# Substitutions in a minibinder against a Parcubacteria nucleotidase

The target was a nucleotidase from the Parcubacteria group, or possibly one domain of it, and the binder was a helical protein of 92 residues. All structures and effects described here are unverified predictions from a structural model.

Target sequence: MPAVREVLGVDIGGVIIDRARNDETIASFFDEDYLQTPAIPGAFDALRQLVKQRFGPNVFLVSRCKRGTPLNKGVLEKTEEWLAYHGFFDYTGINPENVRFCDQPFQKAGICREQGITYFVDDRLSVLAHMVSVVPNLFLFRPNMVEVRRSGRSLYGIQRVNSWQEVLKYLLPEGQLAVTG

Starting binder: SKKKKIRKILKEMRREMEEMINEDPSLSPVSISELEDAFDDFLAMVNYEDVLEQMKDFIKDVKKIYQKHKNPSGFENLFAIVKRYRKEIKKL

Predicted starting complex, target first:
Amino acid sequence: MPAVREVLGVDIGGVIIDRARNDETIASFFDEDYLQTPAIPGAFDALRQLVKQRFGPNVFLVSRCKRGTPLNKGVLEKTEEWLAYHGFFDYTGINPENVRFCDQPFQKAGICREQGITYFVDDRLSVLAHMVSVVPNLFLFRPNMVEVRRSGRSLYGIQRVNSWQEVLKYLLPEGQLAVTG
Amino acid sequence: SKKKKIRKILKEMRREMEEMINEDPSLSPVSISELEDAFDDFLAMVNYEDVLEQMKDFIKDVKKIYQKHKNPSGFENLFAIVKRYRKEIKKL
């Protein structure tokens, strides 16, 4: 009987997996060492808290990831392997059956509609712009500021955040979010 | 090895293309997003034995993005970058 009215959707690239592109000391996601690509700081812990304290089982991963071929892994296969390798689902409590992949960024809005997603976190303003009439609560996570400035559009209806700690400040209000360092 | 050299060349190409994309005032946010996706898809699937052919396919994908967004002048800059790095790989 748990009617869950709040559903969280989360992008993977740039939100959970840190796509450091210019750091020569960190393996890139296209490299053979893609499993060593680091997680975005605080992502695992924040999502674990959001599962336990607010969203329960209603957390989805929604990401544009194209499937590869039998001979060449694509972003989709590498992403699935990365999440498994780092124990993401076991640690956070997110159900691995709640992962949704699509080929084009605009298709994320349709997935949000289908799953009743009410909160979404993505690093791309162009994606969130497709969701403004579909998802009531939108978070722009660590965006490329060139994209933001060139859009010319305000972030009206979209909350910009630069860290998972800031996301938690909005979604788990109270002193429990702020740990003075 | 030849595989490591190709990997290094492709990383340099990625860096230069991202700089060009981010500095080009004619590119919309949607165009930038589609170009970044095309690049990520290409790099993830690289087969070093077929890299030169895959780069030709990648160039076609980039061209389609520019045509879709009616920005033909920007395409030539990215095409020149890919062509130069493809030539470097041919020398190996």
């Amino acid at each position: 009987m748990p009617a869950v009215r709040e559903v969280l959707g989360v992008d993977i690239g740039g939100v959970i997996i840190d796509r450091a592109r210019n750091d020569e000391t960190i393996a890139s996601f296209f490299d053979e060492d893609y499993l060593q690509t680091p997680a975005i700081p605080g992502a695992f812990d924040a999502l674990r808290q959001l599962v336990k304290q607010r969203f329960g089982p209603n957390v989805f991963l929604v990401s544009r990831c194209k499937r590869g071929t039998p001979l060449n892994k694509g972003v989709l296969e590498k992403t699935e392997e990365w999440l498994a390798y780092h124990g993401f689902f076991d640690y956070t409590g997110i159900n691995p059956e709640n992962v949704r992949f699509c080929d084009q960024p605009f298709q994320k809005a349709g997935i949000c509609r289908e799953q009743g997603i009410t909160y979404f976190v993505d690093d791309r303003l162009s994606v969130l712009a497709h969701m403004v009439s579909v998802v009531p609560n939108l978070f722009l996570f660590r965006p490329n500021m060139v994209e933001v400035r060139r859009s010319g559009r305000s972030l009206y209806g979209i909350q910009r955040v630069n860290s998972w700690q800031e996301v938690l400040k909005y979604l788990l209000p109270e002193g429990q979010l702020a740990v003075t360092g | 090895s030849k595989k490591k050299k190709i990997r290094k060349i492709l990383k340099e190409m990625r860096r230069e293309m991202e700089e060009m994309i981010n500095e080009d005032p004619s590119l919309s946010p949607v165009s930038i997003s589609e170009l970044e996706d095309a690049f990520d898809d290409f790099l993830a699937m690289v087969n070093y034995e077929d890299v030169l052919e895959q780069m030709k396919d990648f160039i076609k994908d980039v061209k389609k993005i520019y045509q879709k967004h009616k920005n033909p002048s920007g395409f030539e800059n990215l095409f020149a970058i890919v062509k130069r790095y493809r030539k470097e790989i041919k020398k190996l």

The site spanned several loops and helices of the target. Much of it was basic, including R19, R21, R64, K66, R124 and R150. It also held the acidic pair D31 and E32, the aromatic F30, and nonpolar side chains at V75 and V146. The binder faced it with its first two helices and the loop between them.

Each mutant was made from, and compared with, the template, meaning the best design up to that point. The first template was the starting binder.

## R7A/R15Y

Binder R7, in the first helix, lay against target D31 and formed salt bridges with D31 and E32. Binder R15, further along, only grazed target N22 and E24. The mutant was predicted to bind less tightly than the template and was dropped.

A7 hardly reached target D31, and Y15 stayed marginal beside target N22. Elsewhere, binder E36 gained a hydrogen bond to target N144, while binder A44 and M45 lost their packing against target G74 and G68, respectively. Removing the positive charge beside the acidic pair was a likely cost, although the substitutions were not separated.

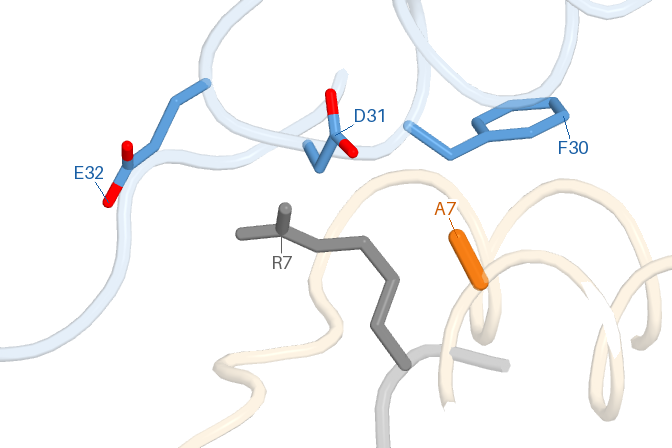
R7A beside target F30, D31 and E32, with the old side chain in gray, the new one in orange and target residues in blue. In every panel, a dashed line is a polar contact in that particular model; the text follows the consensus of the predictions, so the two can differ.

## K11M/L43I

Binder K11, in the first helix, formed a salt bridge with target D31, and L43, in the second, rested on target F30. The pair was a large predicted regression from the template and was not kept.

The model could not place this mutant reliably. Methionine cannot form a salt bridge, and isoleucine presents a different shape to an aromatic ring, so either substitution could have been responsible.

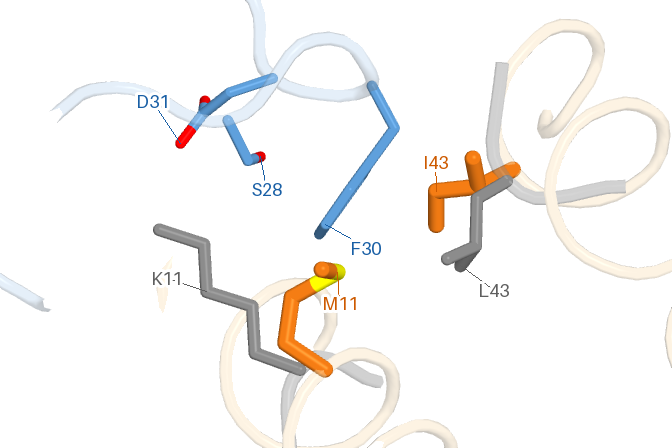
K11M/L43I laid onto the template's pose, with target S28, F30 and D31.

## D24L/P25L

Both positions lay in the loop after the binder's first helix. D24 made a backbone hydrogen bond with target R150, which P25 only brushed. The model estimated that the substitutions sharply diminished binding, and the template stayed.

No dependable pose emerged. Aspartate and proline often set the shape of a turn, so the leucines may have disturbed the backbone that met target R150. A negative charge near that arginine was also lost.

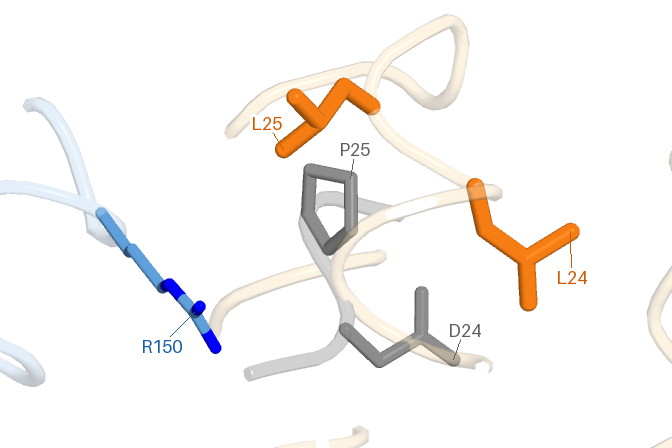
D24L/P25L near target R150.

## N22D

Binder N22, at the end of the first helix, sat against target V146 and made a backbone hydrogen bond with target R150. On the prediction, N22D was a gain for binding, and it became the template.

D22 kept both contacts, and binder R7 gained packing against target E32. Aspartate is nearly the same shape as asparagine, so it probably preserved the fit while adding negative charge near target R150, although no salt bridge appeared there.

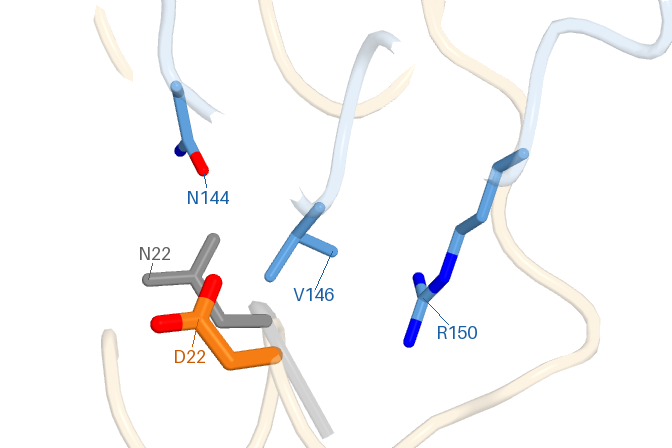
N22D with target N144, V146 and R150.

## I32W/D41Y

In the binder's second helix, I32 lay against target R150, while D41 formed a salt bridge with target R64 and touched K66. The modelled complex bound far less tightly than the template, so neither substitution was retained.

Its geometry was too uncertain to read. Tyrosine removed a negative charge from a basic patch, and tryptophan may have been too bulky beside target R150, but their shares of the loss were unknown.

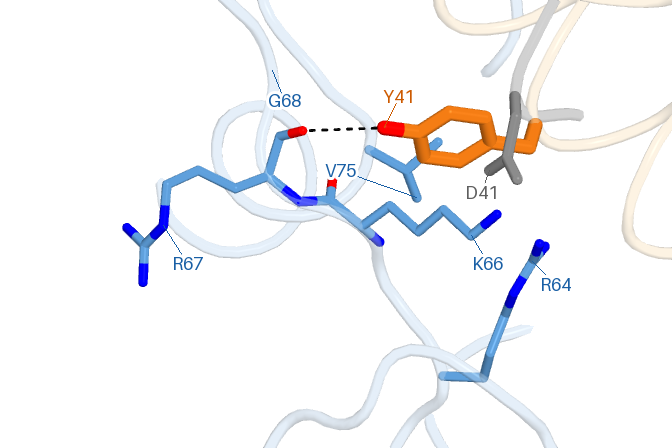
D41Y with target R64, K66, R67, G68 and V75.

## R7I/P25I

Binder R7 had both packing and salt bridges with target D31 and E32, whereas the loop residue P25 had only slight contact with target R150. This mutant was computed to be a steep step down from the template and was discarded.

No trustworthy placement was found. As with alanine, isoleucine at position 7 offered the acidic pair no charge. Replacing the proline may also have loosened the loop.

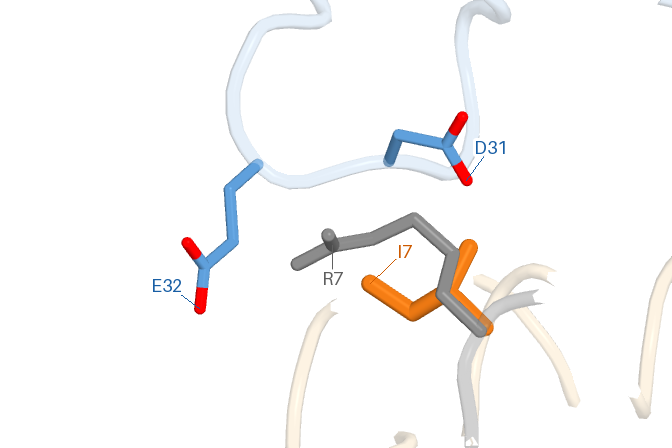
R7I laid onto the template's pose, beside target D31 and E32.

## R7H/I21V

This mutant replaced binder R7, the partner of target D31 and E32, along with I21, which made a backbone hydrogen bond with target R150 from late in the first helix. The model estimated much weaker binding, and the template was unchanged.

H7 sat against target A27 instead of the acidic pair, V21 only skimmed target R150, and binder M45 lost its packing with target N72. Histidine is shorter than arginine and mostly neutral, which could explain the missing salt bridges, though I21V may have contributed to the loss.

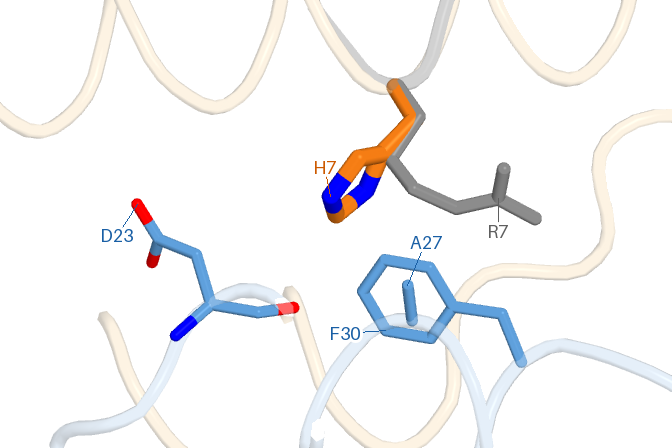
R7H with target D23, A27 and F30, showing the old binder laid onto the new pose.

## L43I

Here binder L43, which rested on target F30, was replaced alone. The prediction made this a heavy loss for binding, and leucine was retained.

The mutant could not be positioned with confidence. Isoleucine has the same size as leucine but branches closer to the backbone, so the contact with the ring probably depended on exact shape. L43I was enough to account for the K11M/L43I result, leaving the effect of K11M unknown.

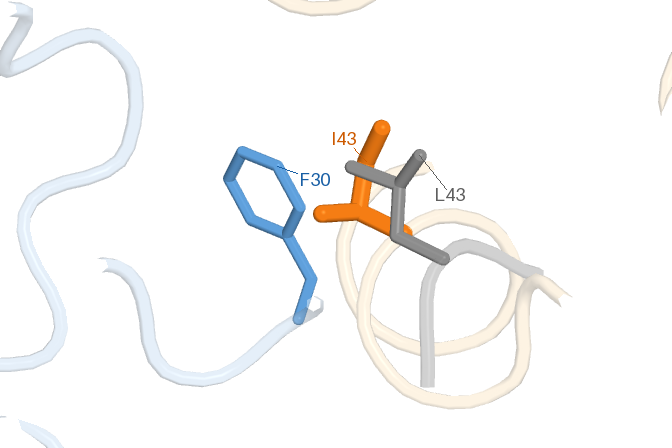
L43I beside target F30.

## E18S/V30S

Binder E18, in the first helix, grazed target N22, and binder V30, early in the second, grazed target S126. The mutant was expected to bind about as tightly as the template and was not adopted.

Each serine kept the same faint contact. Both positions apparently lay at the rim of the interface, where a smaller side chain gave up little.

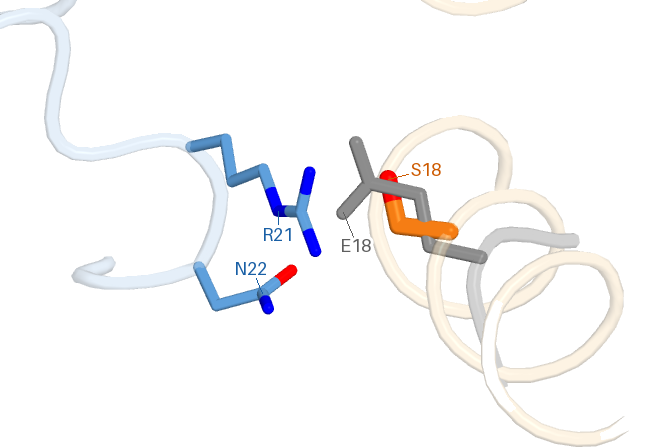
E18S with target R21 and N22.

## L27I/D37N

Binder L27, in the loop, made a backbone hydrogen bond with target R150. Binder D37, in the second helix, lay against target R64 and formed salt bridges with R64 and R124. In the prediction, the pair fell far below the template and was set aside.

The model gave no reliable arrangement. Asparagine kept the size of aspartate but lacked its charge, a plausible penalty between arginines. A change in loop shape from L27I could not be excluded.

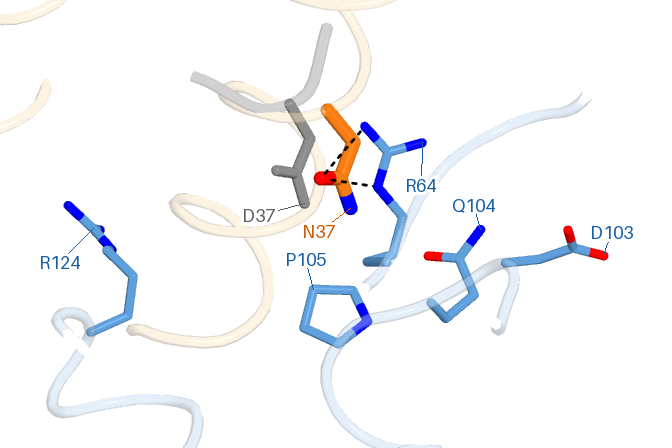
D37N with target R64, D103, Q104, P105 and R124.

## E18F

Binder E18, only lightly in contact with target N22, was changed to an aromatic residue. The model estimated essentially no change in binding, so the template stood.

F18 lay against target R21, and binder D22 gained a salt bridge to the same arginine, while binder R7 lost its packing with target E32. These shifts may have cancelled out. Together with E18S/V30S, the result suggested a tolerant position.

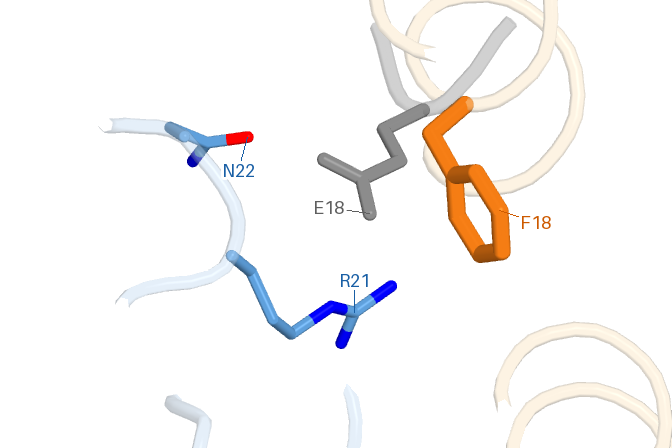
E18F with target R21 and N22.

## R7H

Binder R7 was replaced alone, at its site against target D31 and E32. As modelled, this was a major loss for binding and was not carried forward.

No credible pose was obtained. R7H therefore did not need I21V to cause a large drop. Every mutant lacking R7 had fared worse, consistent with a need for a long, positive side chain at the acidic pair.

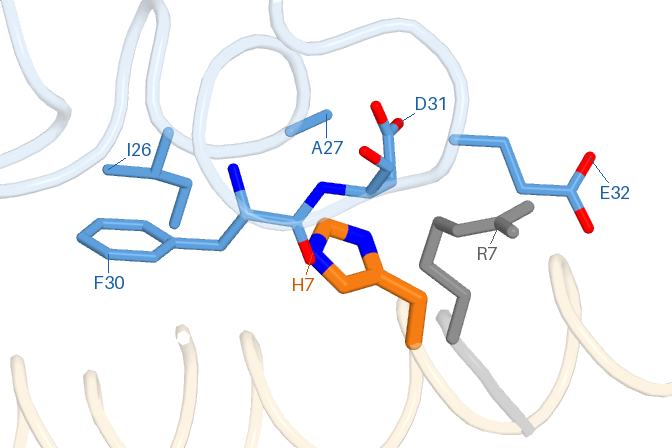
R7H with target I26, A27, F30, D31 and E32.

## K11R/I32M

Binder K11 formed a salt bridge with target D31, and binder I32 lay against target R150. The mutant was predicted to bind more tightly than the template and replaced it.

R11 made only glancing contacts with target D23, E24 and A27, without the salt bridge. M32 kept the contact with target R150 and also reached V146. Flexible methionine may have fitted this surface better, and arginine kept a positive charge near acidic residues, but neither could be credited alone.

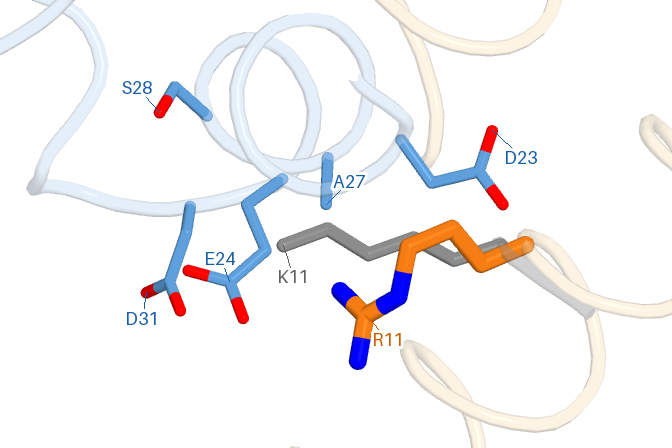
K11R with target D23, E24, A27, S28 and D31.

## V30D/D40N

Binder V30 grazed target S126. Binder D40, in the second helix, had formed salt bridges with target R19 and R21 at the start, but in this template it only brushed R19 and V75. The pair was a predicted improvement and became the template.

D30 lightly touched target S126 and H130, N40 settled against target F30, and binder S33 lost its packing with target R124. With the earlier salt bridges already gone, a neutral amide may have suited the ring better than a carboxylate. The contribution of V30D was not isolated.

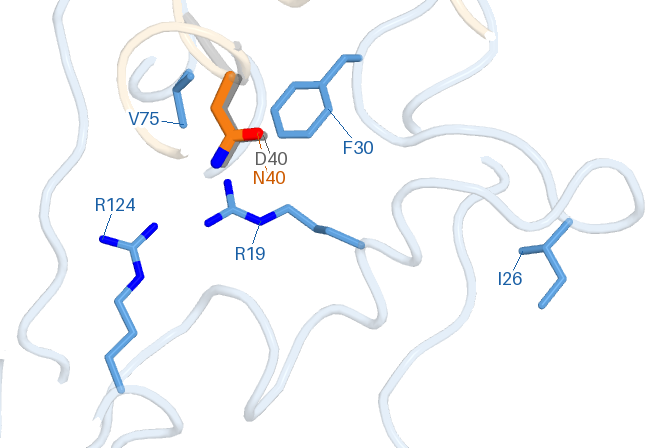
D40N with target R19, I26, F30, V75 and R124.

## A44E/Q54L

Binder A44, late in the second helix, sat against target G74 and V75 and made a backbone hydrogen bond with K78. Binder Q54, in the third helix, just reached target N72. The model estimated a severe reduction in binding, and the template was kept.

The mutant's placement was unresolved. A longer, charged glutamate probably did not fit where alanine had approached the target closely, although Q54L may also have mattered.

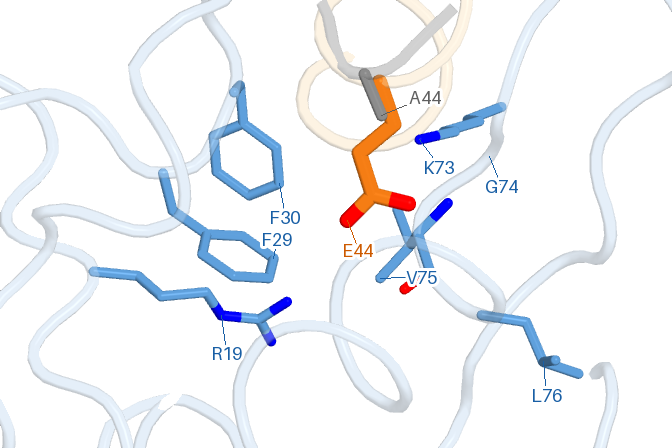
A44E laid onto the template's pose, with target R19, F29, F30, K73, G74, V75 and L76.

## Final design

The best design carried K11R/N22D/V30D/I32M/D40N. It was predicted to bind far better than the starting binder, with a confidently modelled interface in which binder R11 did form a salt bridge with target D31.

Final binder: SKKKKIRKILREMRREMEEMIDEDPSLSPDSMSELEDAFNDFLAMVNYEDVLEQMKDFIKDVKKIYQKHKNPSGFENLFAIVKRYRKEIKKL

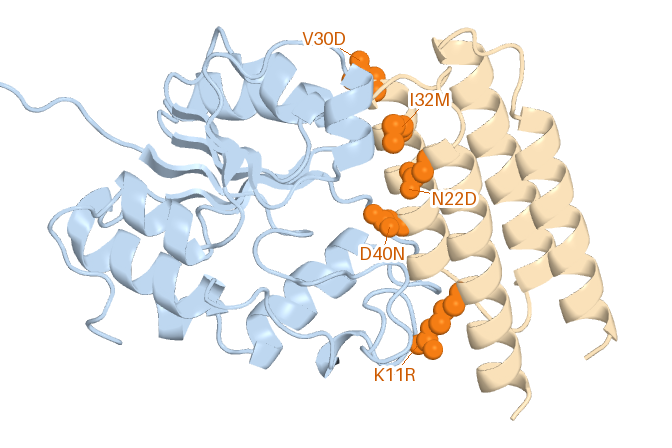
The final complex, with the target in pale blue, the binder in pale orange and side chains that differ from the start as orange spheres.

## What the predictions favored

The predictions favored charges matched to each patch of the target. Binder R7 and R11 faced the acidic target residues D31 and E32, while binder E36, D37 and D41 formed salt bridges in the basic patch around target R64 and R124. The evidence was strongest for R7, since D37 and D41 were only replaced in pairs of substitutions.

At target V146 and R150, the preferred design had aspartate at binder position 22, methionine at 32, and an unaltered loop making backbone hydrogen bonds through D24 and L27. Target F30 was best met by leucine at binder position 43, with neutral N40 alongside. Small binder A44 sat close to target G74 and V75. Binder positions 18 and 30 tolerated varied side chains.

The clearest substitutions to avoid were R7H and L43I, each a large predicted loss alone. The paired mutants also argued, less directly, against altering the binder's loop, removing the charge at 37 or 41, or placing tryptophan at 32 or glutamate at 44.